# Fitting a nanobody to a staphylococcal iron chaperone

Let's begin with the surface our nanobody covers: a patch of β-strands and surrounding loops on an iron chaperone from Staphylococcus, where aromatic side chains and methionines lie among polar and charged groups.

Here is the target: METFEDFLETIEKPEHREKFKNVIEKLLADYPELTLEIKWNQPMLLLKENGTFILGFSKAKPHFAVAPEKYTRDYFDEDIKKAGYQTTKMFMKIKWTEEVNYDLLHRMIDKNIEDKKDTTKFWREK

And here is the starting binder: ELQLVESGGGLVQAGGSLTVSCAASGFDIDDSILHWSRQAPGKERELVATILLDGYTYYADTVKGRFTISRDNAKNTLYLQMNSLKPEDTAMYYCARLDFFSVRLDYWGQGTQVTVSG

Co-folded model of the target and the binder:
């Protein structure tokens, strides 16, 4: 899998595909310091300055998944529950039928950028 | 303590089939993103197959239609079923977890060798 378009084509329903595309495009517009890459067959937002991971995505039949790294997922655990989203140890799951809470996504991104602006590593170490 | 142990490699004739396994310990493979990579002599590692959180699968074009990635949550084991094997499939096969957390594509085990003759 080489492109974001290739990833989008794996989403079966056109309305889910459009919703997911709109989420990614909005986050990229809100954060010009981020770039989108496909890594390990998943779309990921990376910080342009140092190439570090900021936010990753996956998809399933009933939802898409947001991966802010475990530290940040745990940091926002109460906010995720208050937003009504299901979680795993590493992911926040947003059903295709649910509204996207961009305030929460922005806060996760802001935290990861602040924590990782000086790193030389792709993944969080601290 | 996280551990991944590959097994089931061997010598097989071209056109044959083989299943390799990856036993996980120290974590549950239920909602994990898991993958198989391979490295042939003198080549860089190639991502071969990925299984997503709830079972959706991706394959490299070089193996699509011939290989199947799967998992058995009860046995905590990942599988790669390889059919219609070709000499160019000869490689060391590695499993790994992508967990979006300080990790650990360097949790490659020792791998399992698959050799396709003829």
């Amino acid at each position: 899998m080489e492109t974001f378009e290739d990833f989008l084509e794996t989403i079966e329903k056109p309305e889910h595909r459009e919703k997911f595309k709109n989420v990614i495009e909005k986050l990229l517009a809100d954060y010009p310091e981020l770039t989108l890459e496909i890594k390990w067959n998943q779309p990921m937002l990376l910080l342009k300055e140092n190439g570090t991971f900021i936010l990753g995505f996956s998809k399933a039949k009933p939802h898409f998944a947001v991966a802010p790294e475990k530290y940040t997922r745990d940091y926002f655990d109460e906010d995720i529950k208050k937003a009504g989203y299901q979680t795993t140890k590493m992911f926040m799951k947003i059903k295709w039928t649910e509204e996207v809470n961009y305030d929460l996504l922005h806060r996760m991104i802001d935290k990861n950028i602040e924590d990782k602006k000086d790193t030389t590593k792709f993944w969080r170490e601290k | 303590e996280l551990q991944l142990v590959e097994s089931g490699g061997g010598l097989v004739q071209a056109g044959g089939s083989l299943t390799v396994s990856c036993a996980a310990s120290g974590f549950d493979i239920d909602d994990s993103i898991l993958h198989w990579s391979r490295q042939a002599p003198g080549k860089e590692r190639e991502l071969v197959a990925t299984i997503l959180l709830d079972g959706y699968t991706y394959y490299a074009d070089t193996v699509k239609g011939r290989f199947t990635i799967s998992r058995d949550n009860a046995k905590n084991t990942l599988y790669l079923q390889m059919n219609s094997l070709k000499p160019e499939d000869t490689a060391m096969y590695y499993c790994a977890r992508l967990d979006f957390f300080s990790v650990r594509l360097d949790y490659w085990g020792q791998g399992t060798q698959v050799t396709v003759s003829g």

Numbering runs sequentially along each chain, without an antibody scheme. All structures and binding effects here are computed rather than measured. Each mutant adds one substitution to the best design so far and is compared with it.

## CDR3 over the strands

Take Phe100→Leu against the starting design: predicted binding is weaker. In CDR3, Phe100 nestles among the target's Gln42, Met44, Phe53, Gly56, Ala67, Phe91 and Trp123. The mutant has no reliable modelled pose, but leucine plausibly lacks the size and flat face to fill this largely hydrophobic site. We keep phenylalanine.

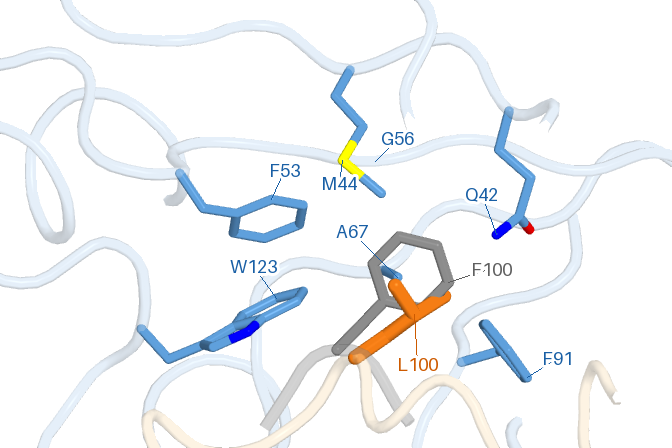
Phe100→Leu, with the old side chain gray, the new one orange, and target residues including Phe53, Phe91 and Trp123 blue. In every panel, a dashed line is a polar contact in that particular model; some don't hold up in repeat predictions, and the text doesn't count them.

## Around CDR2 and CDR1

Should we make Tyr56→Arg, recognition of the target is predicted to deteriorate sharply. This CDR2 tyrosine rests against the target's Thr10 and Lys59. The mutant cannot be placed with confidence, though a positive charge beside that lysine may be unwelcome. Tyrosine stays.

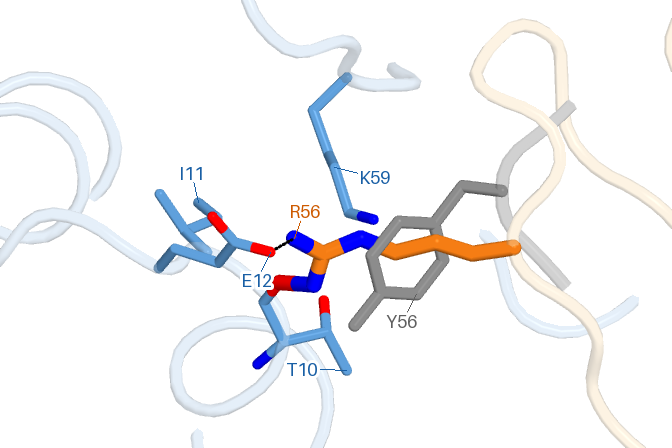
Tyr56→Arg beside the target's Thr10, Ile11, Glu12 and Lys59.

Bearing Asp31→Tyr, the binder is expected to bind more strongly. In CDR1, the aspartate touches the target's Thr88 and forms a salt bridge with its Lys93. Tyrosine gives up that bridge, but lies against the target's His63, Thr88, Phe91 and Lys93 and hydrogen-bonds to the histidine. The binder's Thr50, Leu53 and Leu98 gain packing too. Broader contact apparently outweighs the charge pair, and we carry Tyr31 forward.

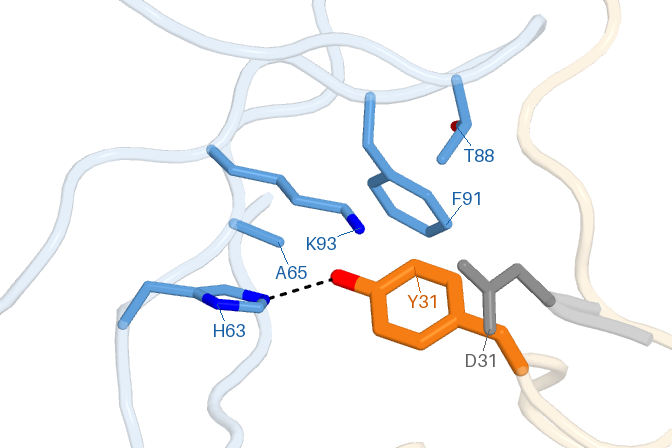
Asp31→Tyr among the target's His63, Thr88, Phe91 and Lys93.

Tyr58→Gln likely makes a far poorer binder than the best design so far. The CDR2 ring leans on the target's Met1 and Asn41. With glutamine no dependable pose emerges; perhaps a flexible polar chain cannot replace that broad surface.

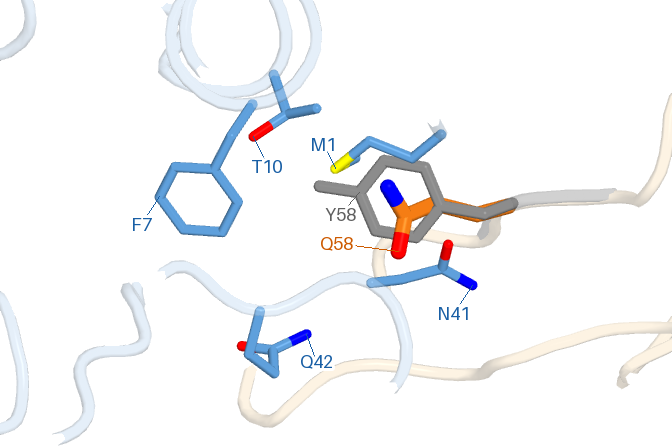
Tyr58→Gln laid onto the earlier design's pose, near the target's Met1, Thr10 and Asn41.

Now Tyr31→Ser against the best design so far: weaker predicted binding. The mutant's placement is uncertain, but serine is presumably too short to span the target's His63, Thr88, Phe91 and Lys93, even though it keeps a hydroxyl.

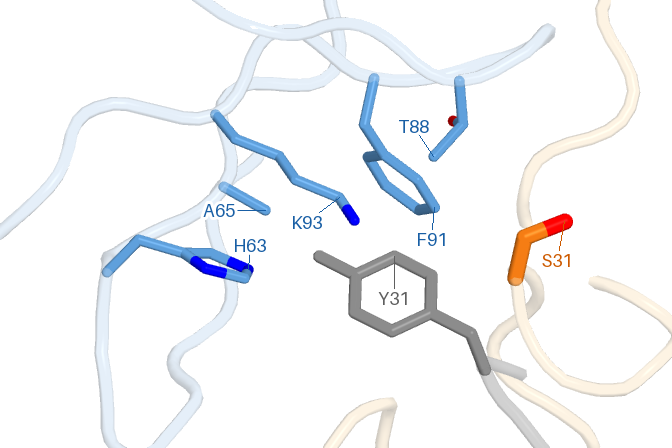
Tyr31→Ser with the target's His63, Thr88, Phe91 and Lys93.

If we make Tyr58→Trp, predicted recognition improves. Tryptophan meets the same target residues, Met1 and Asn41, while the binder's Leu105 loses its contact with the target's Trp123. These contacts don't explain the gain, though the larger ring may cover its partners more fully. Trp58 joins Tyr31 in the best design so far.

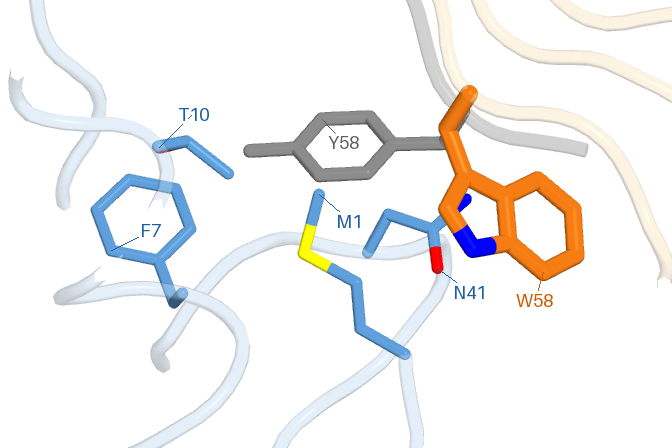
Tyr58→Trp beside the target's Met1, Phe7, Thr10 and Asn41.

With Tyr31→Asp, the binder is predicted to bind far less strongly. Aspartate touches and hydrogen-bonds to the target's Thr88, but loses the ring's contacts with His63, Phe91 and Lys93. Notice that the starting design's salt bridge does not return, which may add to the cost.

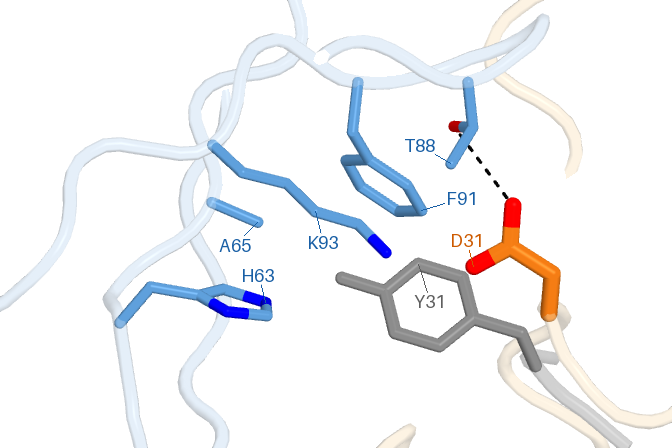
Tyr31→Asp near the target's His63, Thr88, Phe91 and Lys93.

Tyr31→Asn gives what is likely a poorer binder than the best design so far. Asparagine only grazes the target's Phe91, and the hydrogen bond to its His63 disappears. Elsewhere, binder Tyr56 picks up target Met1, while binder Leu53 leaves target Ser58. Since a neutral amide also falls short, the missing ring seems to matter beyond any effect of charge. We retain Tyr31.

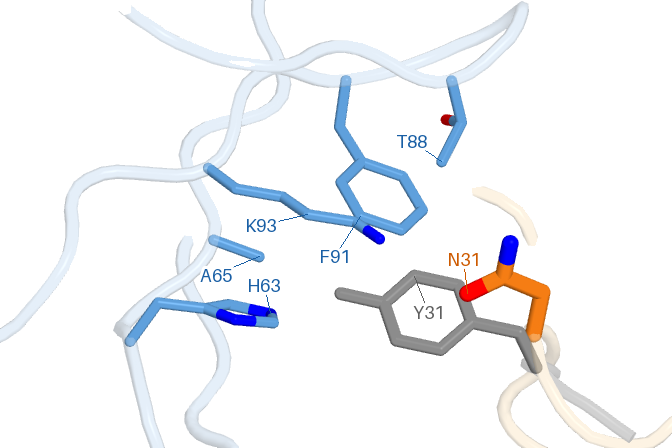
Tyr31→Asn alongside the target's His63, Thr88, Phe91 and Lys93.

## The target's tryptophans and the area around its Gln42

Compare Val103→Glu with the best design so far: computed binding is much weaker. Both side chains in this CDR3 position merely brush the target's Trp123, so the contacts offer no explanation. One possibility is that glutamate alters the loop's preferred shape.

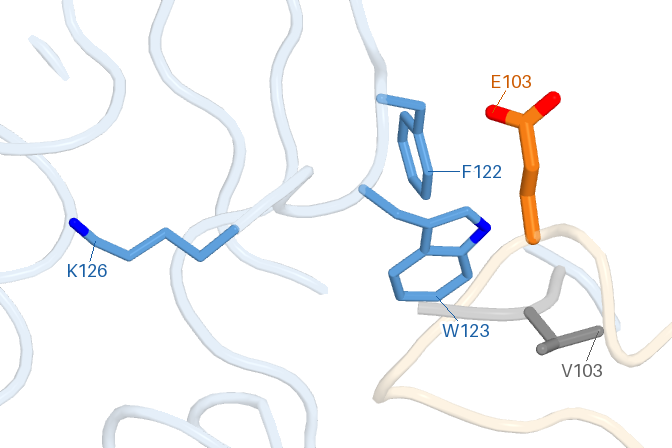
Val103→Glu near the target's Phe122, Trp123 and Lys126.

Should Leu105→Val be made, recognition is expected to deteriorate greatly. This CDR3 leucine sits against the target's Trp40. The mutant yields no trustworthy pose, but valine, a carbon shorter, may fail to reach the ring.

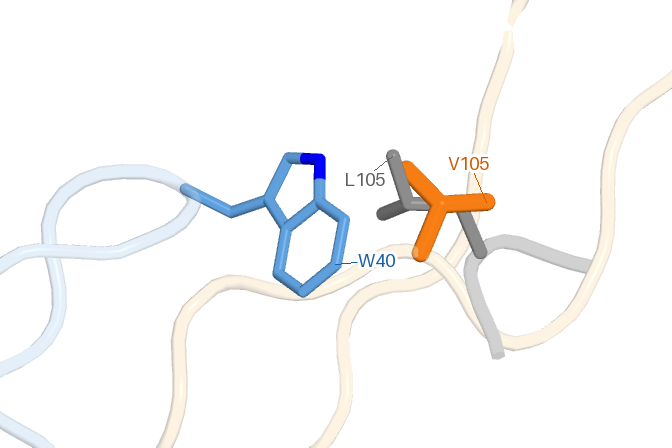
Leu105→Val laid onto the earlier design's pose, beside the target's Trp40.

Carrying Leu52→Ser, the binder has much lower predicted affinity. In CDR2, Leu52 only skims the target's Met1, Thr10, Gln42 and Lys59, and the mutant's position is unresolved. Such light contacts hardly account for the loss; leucine may help support its own loop.

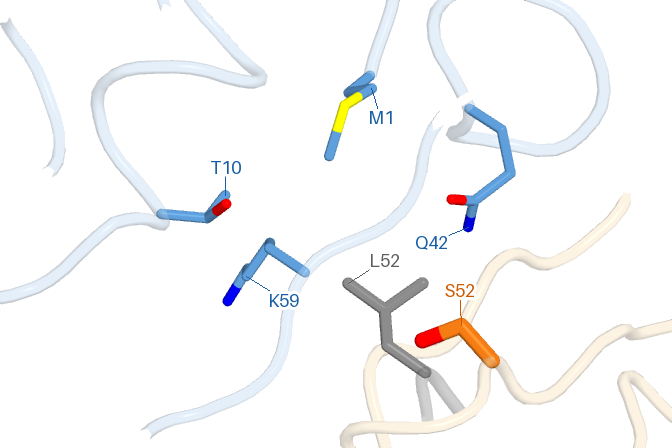
Leu52→Ser among the target's Met1, Thr10, Gln42 and Lys59.

Put Leu105→Tyr in the binder, and we expect poorer binding than with the best design so far. Leucine's contact with the target's Trp40 goes, and tyrosine finds no stable partner. Extra bulk and an aromatic ring seem unable to replace leucine's fit.

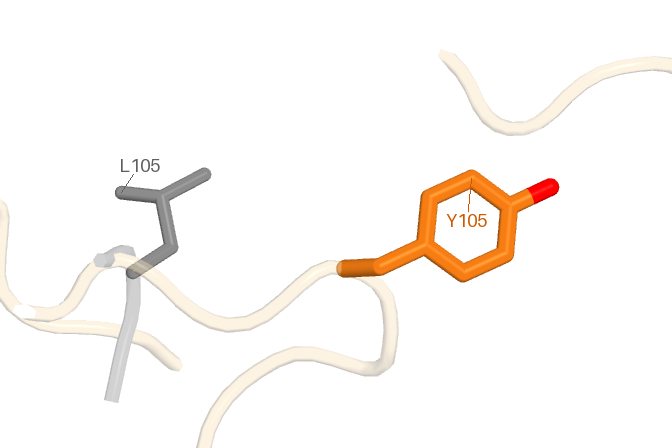
Leu105→Tyr, with the old binder laid onto the new pose and no target residue close enough to draw.

Next, Leu105→Ile against the best design so far: far weaker modelled binding. Isoleucine makes no lasting contact with the target. The binder's Val103 now meets the target's Trp40 instead, and binder Thr50 loses its packing against target Asn41. Isoleucine matches leucine in size but, like valine, branches next to the backbone, so shape probably matters here. Leu105 stays.

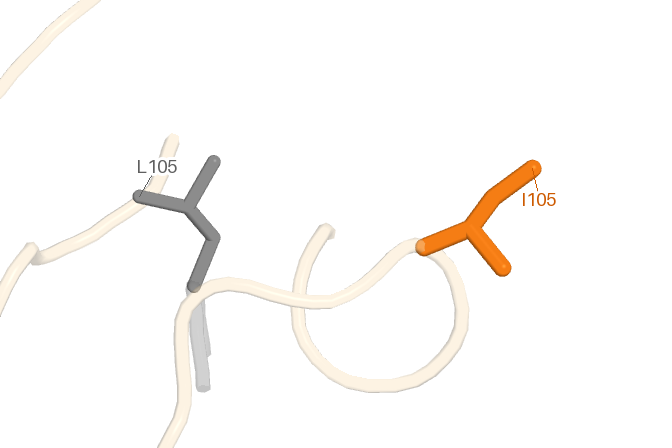
Leu105→Ile, with the old binder superimposed on the new pose and no target residue near enough to show.

## CDR1 beside the target's Phe91

If Ile33→Pro is made, predicted recognition falls steeply. Isoleucine contacts the target's Gln42; proline keeps that contact and adds Phe91. But look at the binder's nearby Tyr31, which loses its hydrogen bond to the target's His63 and its packing against Thr88 and Phe91. Proline restricts the backbone and may pull that tyrosine out of position.

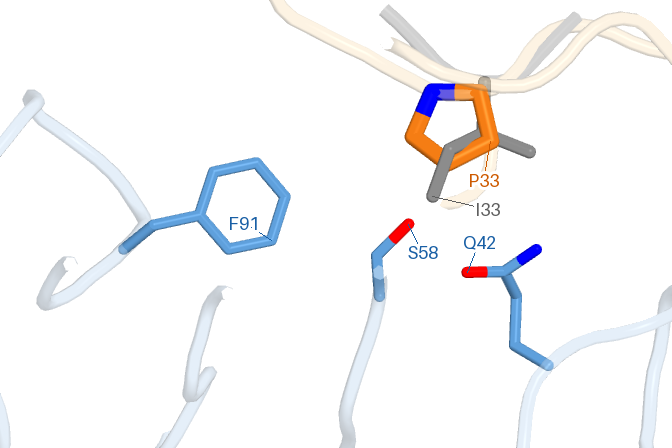
Ile33→Pro beside the target's Gln42, Ser58 and Phe91.

Bearing Tyr31→Thr, the binder is expected to hold the target far less tightly. We have no convincing pose to inspect. Like serine, aspartate and asparagine, threonine probably cannot stretch across the target's His63, Thr88, Phe91 and Lys93 as tyrosine does. The best design so far is unchanged.

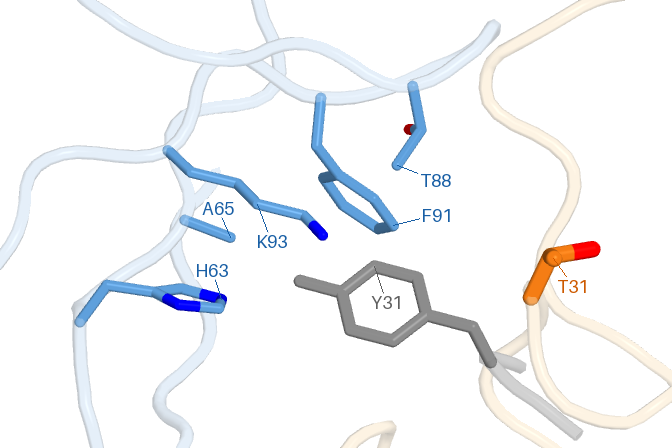
Tyr31→Thr amid the target's His63, Thr88, Phe91 and Lys93.

## CDR3 and the target's C-terminal loop

Ser102→Arg likely makes a better binder than the best design so far. Serine scarcely reaches the target's Trp123, whereas arginine lies against both Trp123 and Glu125. A long, positively charged side chain plausibly suits an aromatic ring with an acidic neighbour, although no salt bridge is modelled. We keep Arg102.

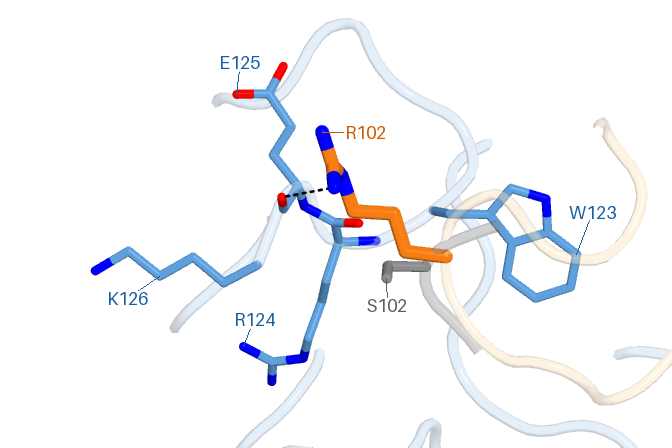
Ser102→Arg beside the target's Trp123, Arg124, Glu125 and Lys126.

## The whole interface

The best design overall combines Asp31→Tyr, Tyr58→Trp and Ser102→Arg. It is predicted to bind far better than the start, with moderate confidence in the modelled interface.

Here is its sequence: ELQLVESGGGLVQAGGSLTVSCAASGFDIDYSILHWSRQAPGKERELVATILLDGYTWYADTVKGRFTISRDNAKNTLYLQMNSLKPEDTAMYYCARLDFFRVRLDYWGQGTQVTVSG

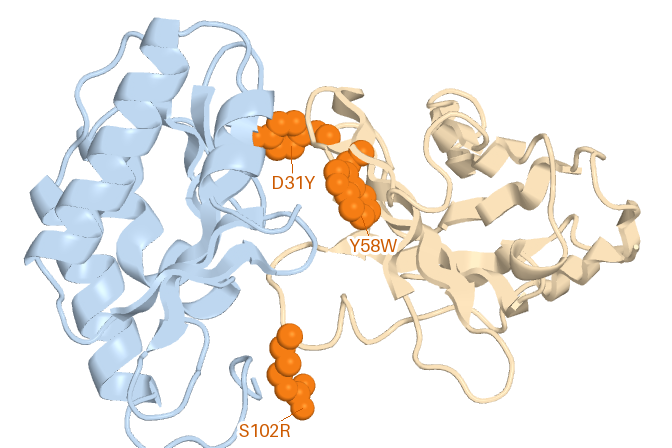
The whole final complex, with the target pale blue, the binder pale orange, and the substituted side chains Tyr31, Trp58 and Arg102 as orange spheres.

So what does this target want? The predictions favor aromatic side chains across the binder's loops: phenylalanine at 100 for the hydrophobic site over the strands, tyrosine at 31 to pack broadly and hydrogen-bond to the target's His63, and tryptophan at 58 against its Met1 and Asn41. Beside the target's tryptophans, they favor arginine's reach at binder position 102 and leucine's particular shape at 105.

They also favor keeping the binder's Ile33, Leu52, Tyr56 and Val103, even where direct contact is light. They argue against short polar residues at 31, proline at 33, serine at 52, arginine at 56, glutamine at 58 and glutamate at 103, and even against swaps that look mild, such as leucine at 100 or a β-branched residue at 105.